Mutational analysis of a minibinder against a bacterial enoyl-CoA hydratase

The target is a bacterial enoyl-CoA hydratase, possibly a single domain of the protein.

Target sequence: MPAAKLGLGYGYGGVQQLVGLVGSAWASEILFSARRLSHDEALAIGLVNRVVPVADLEATVKELAGTIAANAPLTVTACKAAIREARKDPAQRDLERVSRLVEACFRSEDYKEGQAAFMAKRPARFQGR

Starting binder, an 83-residue minibinder: SDSMPLPIGGDGEFVEIDFLDLIAVPSPGDGAVLALKPSENKITKEVLDLIVEFTKDYKKAYEAKSKEKAKEAYKKLLEKLNS

Predicted complex (target, then binder):
Amino acid sequence: MPAAKLGLGYGYGGVQQLVGLVGSAWASEILFSARRLSHDEALAIGLVNRVVPVADLEATVKELAGTIAANAPLTVTACKAAIREARKDPAQRDLERVSRLVEACFRSEDYKEGQAAFMAKRPARFQGR
Amino acid sequence: SDSMPLPIGGDGEFVEIDFLDLIAVPSPGDGAVLALKPSENKITKEVLDLIVEFTKDYKKAYEAKSKEKAKEAYKKLLEKLNS
């Protein structure tokens, strides 16, 4: 049951995450009304990336996961870390860690492989190092 | 907990899932939603393969209308991620 219908308050962290995803206007409507959204609303406002028929769910997930798995793991890791820090309040961000992860990408064997594969018009074969 | 459930659809929502980089679950009305949510887990092919297998188990639990099977699928995923 939504908190507004119980007279309960949400913690700041949860509200902060929602505002970051959908903005304050949609966060206000969601939290004040305590209503549930349709799939189309959730997609339109940025709560979810895609809505697909249930019959297509497994194939869609496999395709997306496969696409991510084919990319450079160090790069995906660095991007993930940066996205996680960007969601925090500025004083709590560990930007030095993000910089180290980005630097690791520039120094990696995978970066050399990515460049070589691009020039040769072949798929890259990444090893996470 | 600081997690906030996705306010999507009507009755029949299942177990809240917080620790996946990719959330792909059935929802009411014959739809399914996919969301990318960065977790603390390392993103590797092995982790992504575990998420694909979880999606299959969760969909089966949803089709069976069994929150207990959905919880079991999630616990199995967490055990594998921690091994």
């Amino acid at each position: 049951m939504p908190a507004a219908k119980l007279g309960l308050g949400y913690g700041y962290g949860g509200v902060q995450q929602l505002v970051g995803l959908v903005g304050s206007a949609w966060a206000s409507e969601i939290l004040f009304s305590a209503r549930r959204l349709s799939h189309d609303e959730a997609l339109a406002i940025g709560l979810v990336n895609r809505v697909v028929p249930v019959a297509d769910l497994e194939a869609t997930v496999k395709e997306l996961a496969g696409t991510i798995a084919a990319n450079a793991p160090l790069t995906v890791t660095a991007c993930k870390a940066a996205i996680r820090e960007a969601r925090k309040d500025p004083a709590q961000r560990d930007l030095e860690r993000v910089s180290r992860l980005v630097e690791a990408c520039f120094r990696s064997e995978d970066y050399k492989e990515g460049q070589a594969a691009f020039m040769a018009k072949r798929p890259a074969r990444f090893q996470g190092r | 907990s600081d997690s906030m459930p996705l306010p999507i659809g009507g009755d029949g929502e299942f177990v809240e899932i917080d620790f996946l980089d990719l959330i792909a679950v059935p929802s009411p009305g014959d739809g399914a939603v996919l969301a990318l949510k960065p977790s603390e887990n390392k993103i590797t092919k092995e982790v992504l393969d575990l998420i694909v297998e979880f999606t299959k188990d969760y969909k089966k639990a949803y089709e069976a209308k069994s929150k207990e099977k959905a919880k079991e699928a999630y616990k199995k995923l967490l055990e594998k991620l921690n091994s």

The site combines an exposed strand (target Asn49 to Pro53), an adjoining helix (Leu57 to Ala69), a basic helical patch (Lys80, Arg84 and Arg87) and the region around Arg36 and His39. The binder meets it with two strands, a helix and several loops. All structures and binding changes come from computation, not experiment. Every mutation is in the binder, and each mutant is compared with the baseline, the best design up to that point.

(1) With S27R and L48F in place, the binder is predicted to underperform the baseline. Binder Ser27 originally hydrogen-bonds to target His39, and Leu48 rests against target Ala65, Ile68 and Ala69. Both replacements are bulkier and could crowd these sites, but the mutant cannot be placed reliably and neither mutation is isolated.

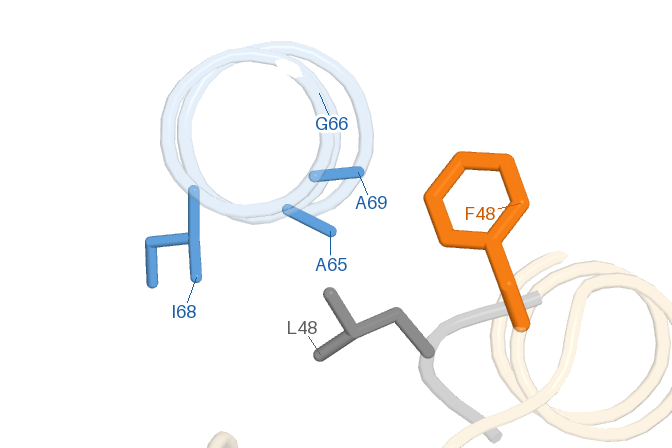
L48F near target Ala65, Ile68 and Ala69, with the old side chain gray, the new one orange and target residues blue. These views use one predicted model apiece and draw its polar contacts as dashes; the text follows the consensus of the predictions, so the two can differ.

(2) A mutant carrying E40D and V52E is expected to come out behind the baseline. Binder Glu40 forms a salt bridge with target Arg84, which the shorter aspartate may struggle to reach. V52E puts a charge where valine grazes target Val61, Lys62 and Ala65. The new binding geometry is uncertain, so either could be responsible.

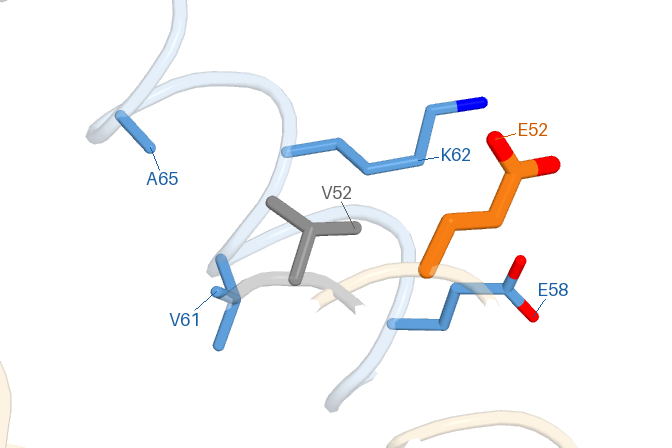
V52E with target Glu58, Val61, Lys62 and Ala65.

(3) A24V and A32G leave predicted binding roughly flat. Binder position 24 trades contact with target Val61 for Leu57. Gly32 keeps the backbone hydrogen bond to target Val52 but gives up the alanine's packing on Val54 and Leu57. Elsewhere, binder Val33 gains target His39 while Leu34 loses Val61, so gains and losses may cancel.

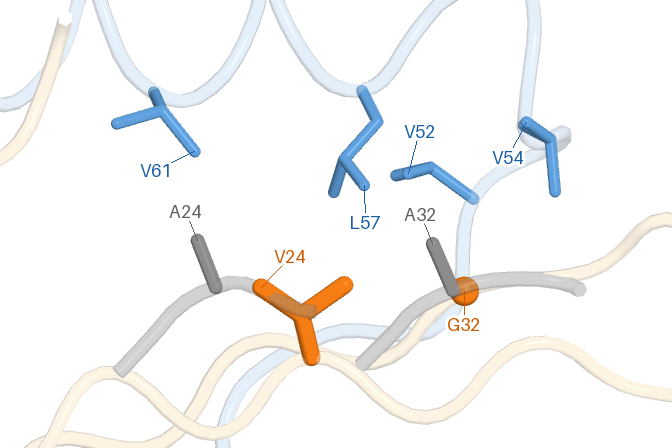
A32G and A24V with target Val52, Val54, Leu57 and Val61.

(4) Introduced alone, V52S is a large setback for predicted binding, and no dependable pose emerges. Binder Val52 only brushes the target helix, so direct contacts explain little. The valine may instead help seat the binder's own helix, a role that a small polar serine would fill poorly.

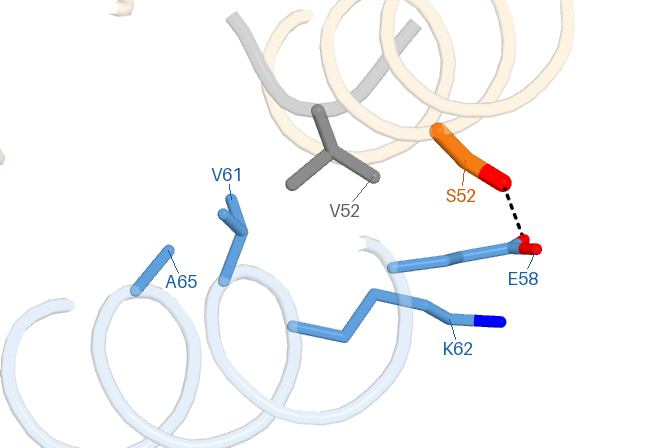
V52S beside target Glu58, Val61, Lys62 and Ala65.

(5) For P38Y with L48F, predicted binding worsens sharply. Binder Pro38 nestles against target Ile83, Arg84 and Arg87, and tyrosine would both enlarge the residue and free its backbone. L48F again adds bulk opposite target Ala65 and Ala69. Without a trustworthy pose, the loss cannot be divided between them.

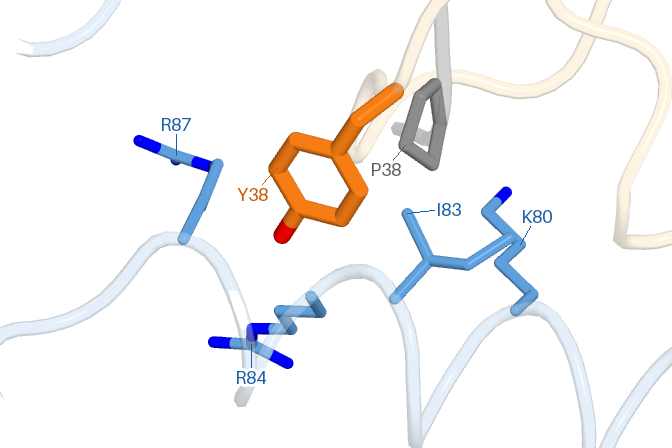
P38Y with target Lys80, Ile83, Arg84 and Arg87.

(6) The A32L variant is predicted to bind about as tightly as the baseline. Leu32 makes no steady contact, losing the alanine's backbone bond to target Val52 and its packing on Val54 and Leu57. Binder Asp30 also loses its backbone bond to target Val54, and Ala24 and Leu34 leave Val61, while Tyr62 gains Val54. These contacts do not explain the neutral result.

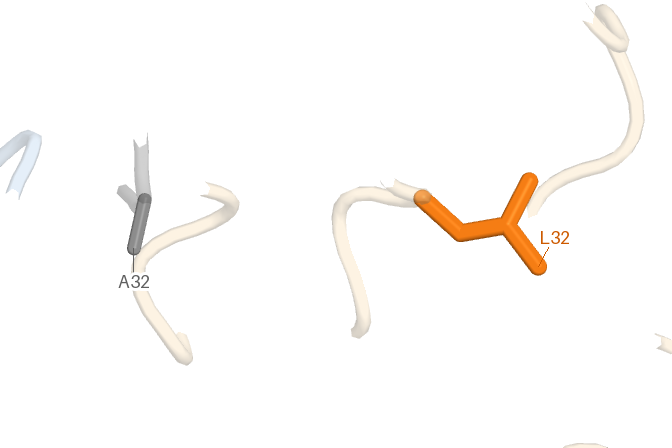
A32L with the old binder overlaid on the new pose and no target residue near enough to draw.

(7) With V52I and K59R, the binder falls short of the baseline in predicted binding. Binder Val52 lies at the edge of the interface, and Lys59 lies against target Val54 and Glu58. Both mutations preserve chemical character, which suggests sensitivity to shape, although the mutant's placement is too uncertain to show where.

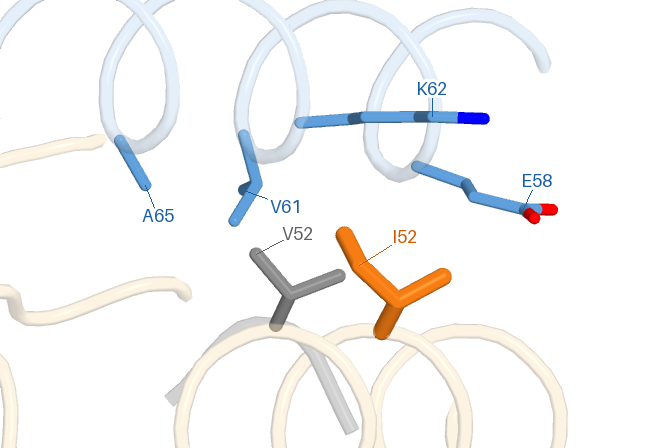
V52I with target Glu58, Val61, Lys62 and Ala65.

(8) V25L with I43S is expected to finish far behind the baseline. Binder Val25 hardly reaches target Leu57, whereas Ile43 covers target Val76 and Lys80. Losing that nonpolar cover to serine is a plausible cause, but there is no reliable pose and V25L may contribute.

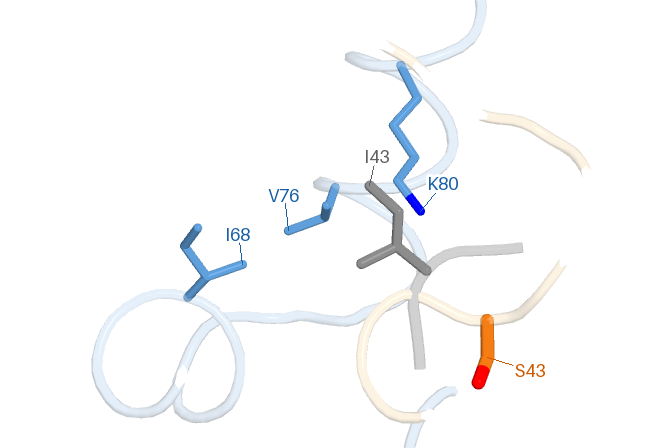
I43S near target Ile68, Val76 and Lys80.

(9) V52Y and K56D send predicted binding steeply down. Tyrosine puts a large ring where binder Val52 skims the target helix. K56D replaces a lysine lying against target Glu58 with a like-charged neighbor for that glutamate. Crowding and repulsion are both possible, though the modelled complex is too uncertain to confirm either.

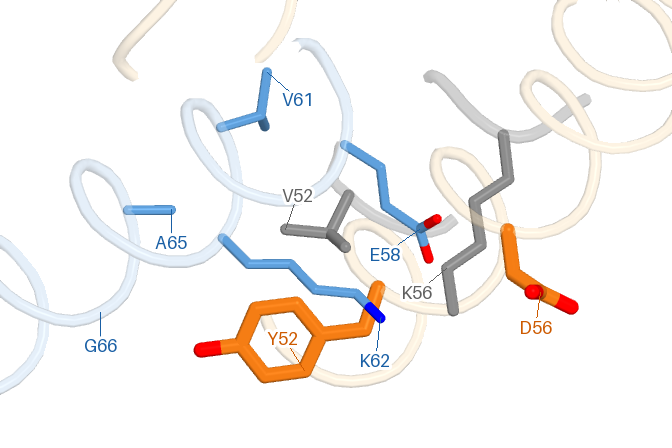
V52Y and K56D with target Glu58, Val61, Lys62 and Ala65.

(10) On its own, V52I is a setback for predicted binding, again without a well-defined pose. It could therefore account for the loss in mutant 7 without K59R. Since serine and isoleucine both fall short, binder position 52 appears to need the size and shape of valine despite its slight contact with the target.

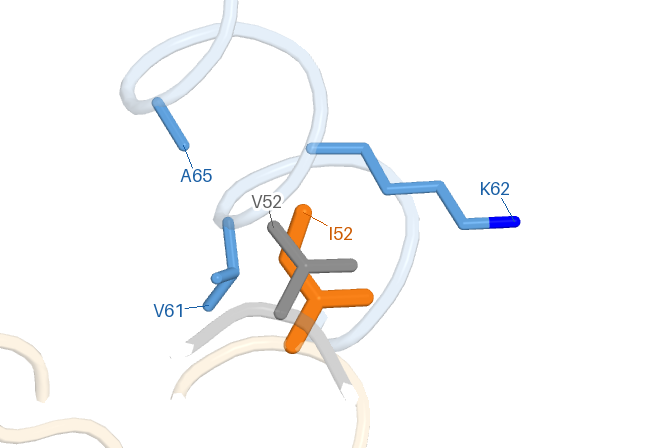
V52I beside target Val61, Lys62 and Ala65.

(11) When D30E and L48S are combined, predicted binding worsens. Binder Asp30 bonds to target Val54 through the backbone, which glutamate could in principle preserve. Serine removes most of the nonpolar surface that Leu48 offers target Ala65, Ile68 and Ala69. That seems the likelier cause, but the pose is unresolved and the mutations are not separated.

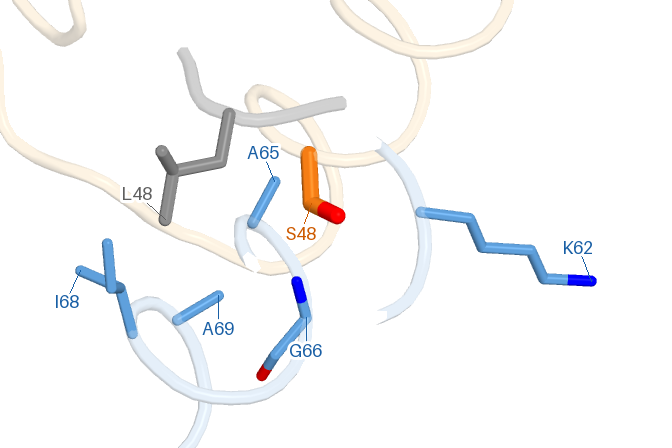
L48S with target Ala65, Ile68 and Ala69.

(12) The S39N and N41S variant is expected to bind about as well as the baseline. Both original residues hydrogen-bond to target Lys80 through their backbones. Asn39 now uses its side chain, Ser41 makes only glancing contact, and binder Ala24 loses target Val61. Retaining a polar partner for Lys80 may be enough.

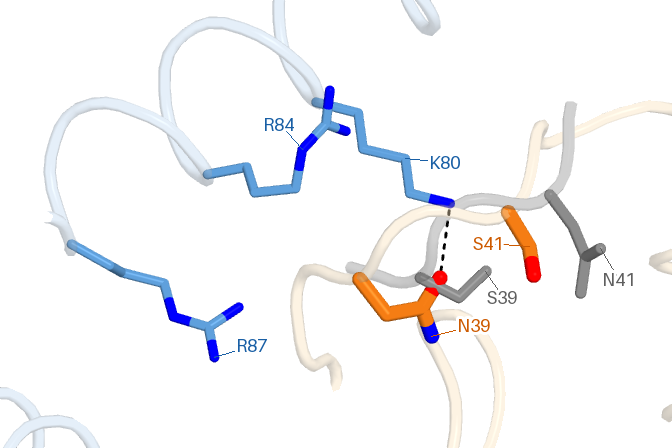
S39N and N41S with target Lys80, Arg84 and Arg87.

(13) Carrying E40D and L48I, the binder is predicted to underperform the baseline. Aspartate shortens the reach toward target Arg84, and isoleucine moves the side-chain branch closer to the backbone opposite Ala65, Ile68 and Ala69. The docking is again unreliable, and neither mutation is tested alone.

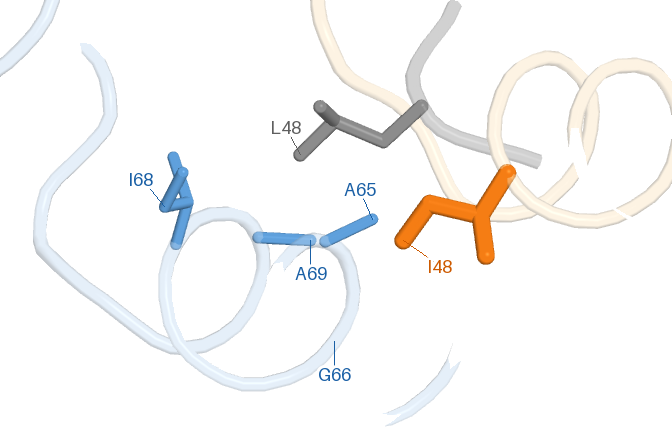
L48I near target Ala65, Ile68 and Ala69.

(14) I43L is expected to come out ahead of the baseline. Leu43 keeps the isoleucine's contact with target Val76 but not with Lys80. Binder Leu22 gains target Val61, while Ile8 loses His39. The contacts give no clear reason for the gain, although leucine's shape may let the loop settle better. I43L is carried into the baseline.

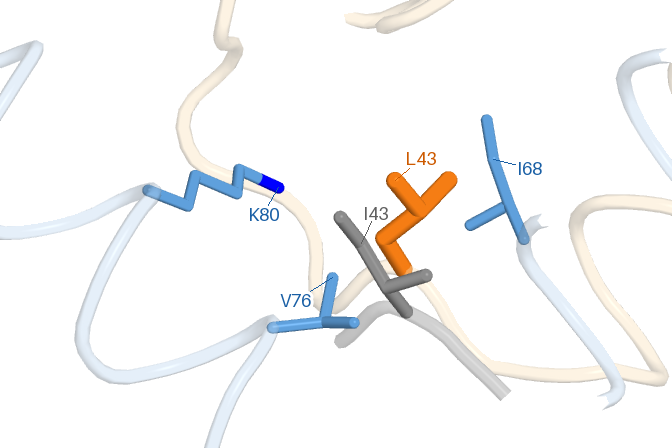
I43L with target Ile68, Val76 and Lys80.

(15) L22I and L34I together raise predicted binding. Ile22 keeps target Leu64 but releases Val61. Ile34 retains the backbone bonds to target Asn49 and Arg50 and the packing on Leu57, Thr60 and Val61, shedding only its packing on Arg50. Binder Leu36 gains target Leu64, while Ala24, Pro28 and Val33 lose contacts. Isoleucine favors strand geometry, which may steady this face, but neither mutation can be credited alone. Both join the baseline.

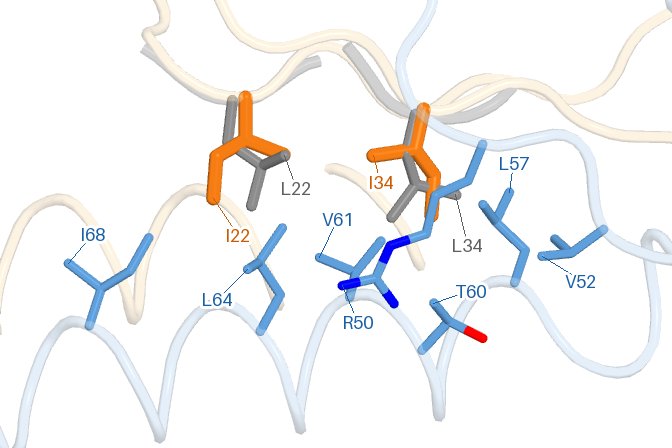
L34I and L22I with target Arg50, Leu57, Thr60, Val61 and Leu64.

(16) Introduced together, G10E and I34Y are a large setback for predicted binding. Binder position 10 only grazes target Arg36, before and after. Tyr34 loses the backbone bonds to target Asn49 and Arg50 and the packing on Leu57, Thr60 and Val61, lying against Asn49 instead. Among other shifts, binder Lys59 loses a salt bridge to target Glu58. The pattern suggests a displaced binder strand.

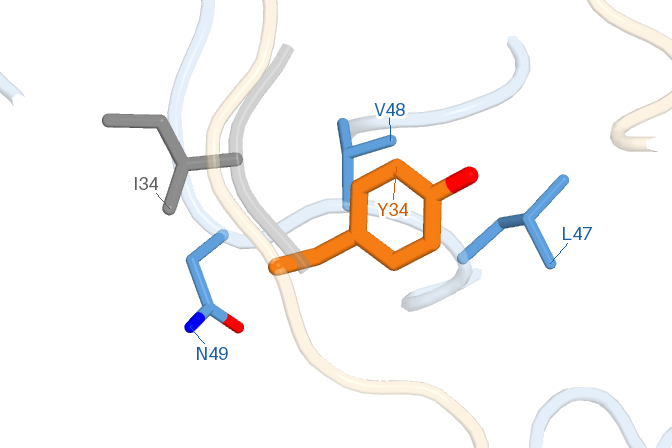
I34Y near target Leu47, Val48 and Asn49, with the old binder overlaid on the new pose.

(17) With I34Y alone, predicted binding again worsens sharply, so G10E is not needed for a large loss. Here the backbone bonds survive, but the ring lies against target Asn49, Arg50, Thr60 and Leu64 and abandons Leu57 and Val61. Binder Pro38 also loses target Ile83. Tyrosine is probably too large for the hydrophobic groove between the target's strand and helix.

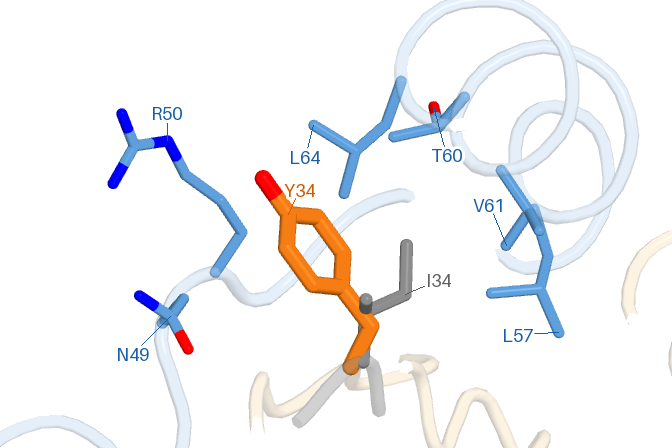
I34Y with target Asn49, Arg50, Leu57, Thr60, Val61 and Leu64.

(18) The D2E variant is predicted to bind about as tightly as the baseline. Binder Asp2 touches target Gly13 and makes a backbone bond to Gly14, whereas Glu2 merely brushes Gly11. Binder Met4 gains target Leu31, which may compensate, or the contacts at this chain end may simply matter little.

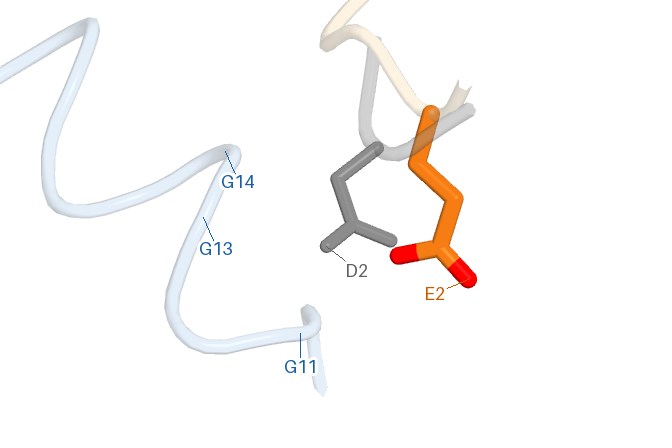
D2E with target Gly11, Gly13 and Gly14.

(19) With P28D and K37F in place, the binder is predicted to outperform the baseline. Pro28 scarcely touches target His39, but Asp28 lies against Ser38 and His39 and hydrogen-bonds to both the backbone and side chain of the histidine. Lys37 has no steady partner, whereas Phe37 meets target Leu21. Binder Gly12, Glu16 and Phe19 gain contacts as Leu6 and Pro26 lose some. The new polar bonds and the nonpolar contact could each help, and both mutations are kept.

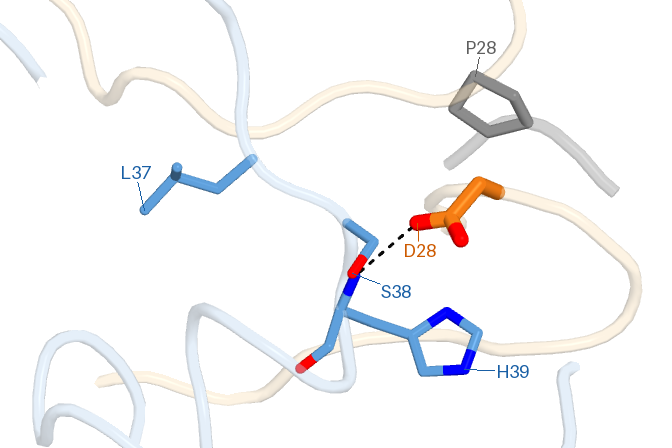
P28D with target Leu37, Ser38 and His39.

Mutant 19 is the best design overall. It carries L22I, P28D, L34I, K37F and I43L, has a confidently modelled interface, and is predicted to bind far better than the starting design.

Final sequence: SDSMPLPIGGDGEFVEIDFLDIIAVPSDGDGAVIALFPSENKLTKEVLDLIVEFTKDYKKAYEAKSKEKAKEAYKKLLEKLNS

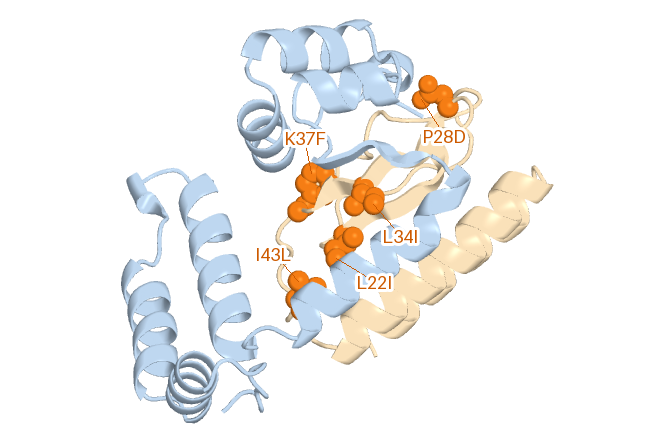
The final complex, with the target pale blue, the binder pale orange and side chains that differ from the start as orange spheres.

The predictions favor a binder that pairs its backbone with the target's exposed strand and covers the adjoining helix with aliphatic side chains. Binder positions 30, 32, 34 and 36 bond to target Val54, Val52, Arg50 and Asn49. Isoleucines at 22 and 34, favored as a pair, cover target Leu64, Leu57 and Thr60, and leucine at 43 covers Ile68 and Val76. On the binder helix, the predictions support keeping Val52 and, less conclusively because it is never changed alone, Leu48.

Around this core, the favored design offers acidic or polar partners to the target's charges: binder Asp21 and Ser39 for Lys80, Glu40 for Arg84 and Lys59 for the oppositely charged Glu58, with Pro38 seated on the basic helix. Asp28 at target His39 and Phe37 at Leu21 are favored together. Binder positions 2, 24, 32, 39 and 41 tolerate the substitutions tried. The clearest things to avoid are tyrosine at 34 and serine or isoleucine at 52. Paired mutations also caution against tyrosine at 38, serine at 43 and aspartate at 40 or 56.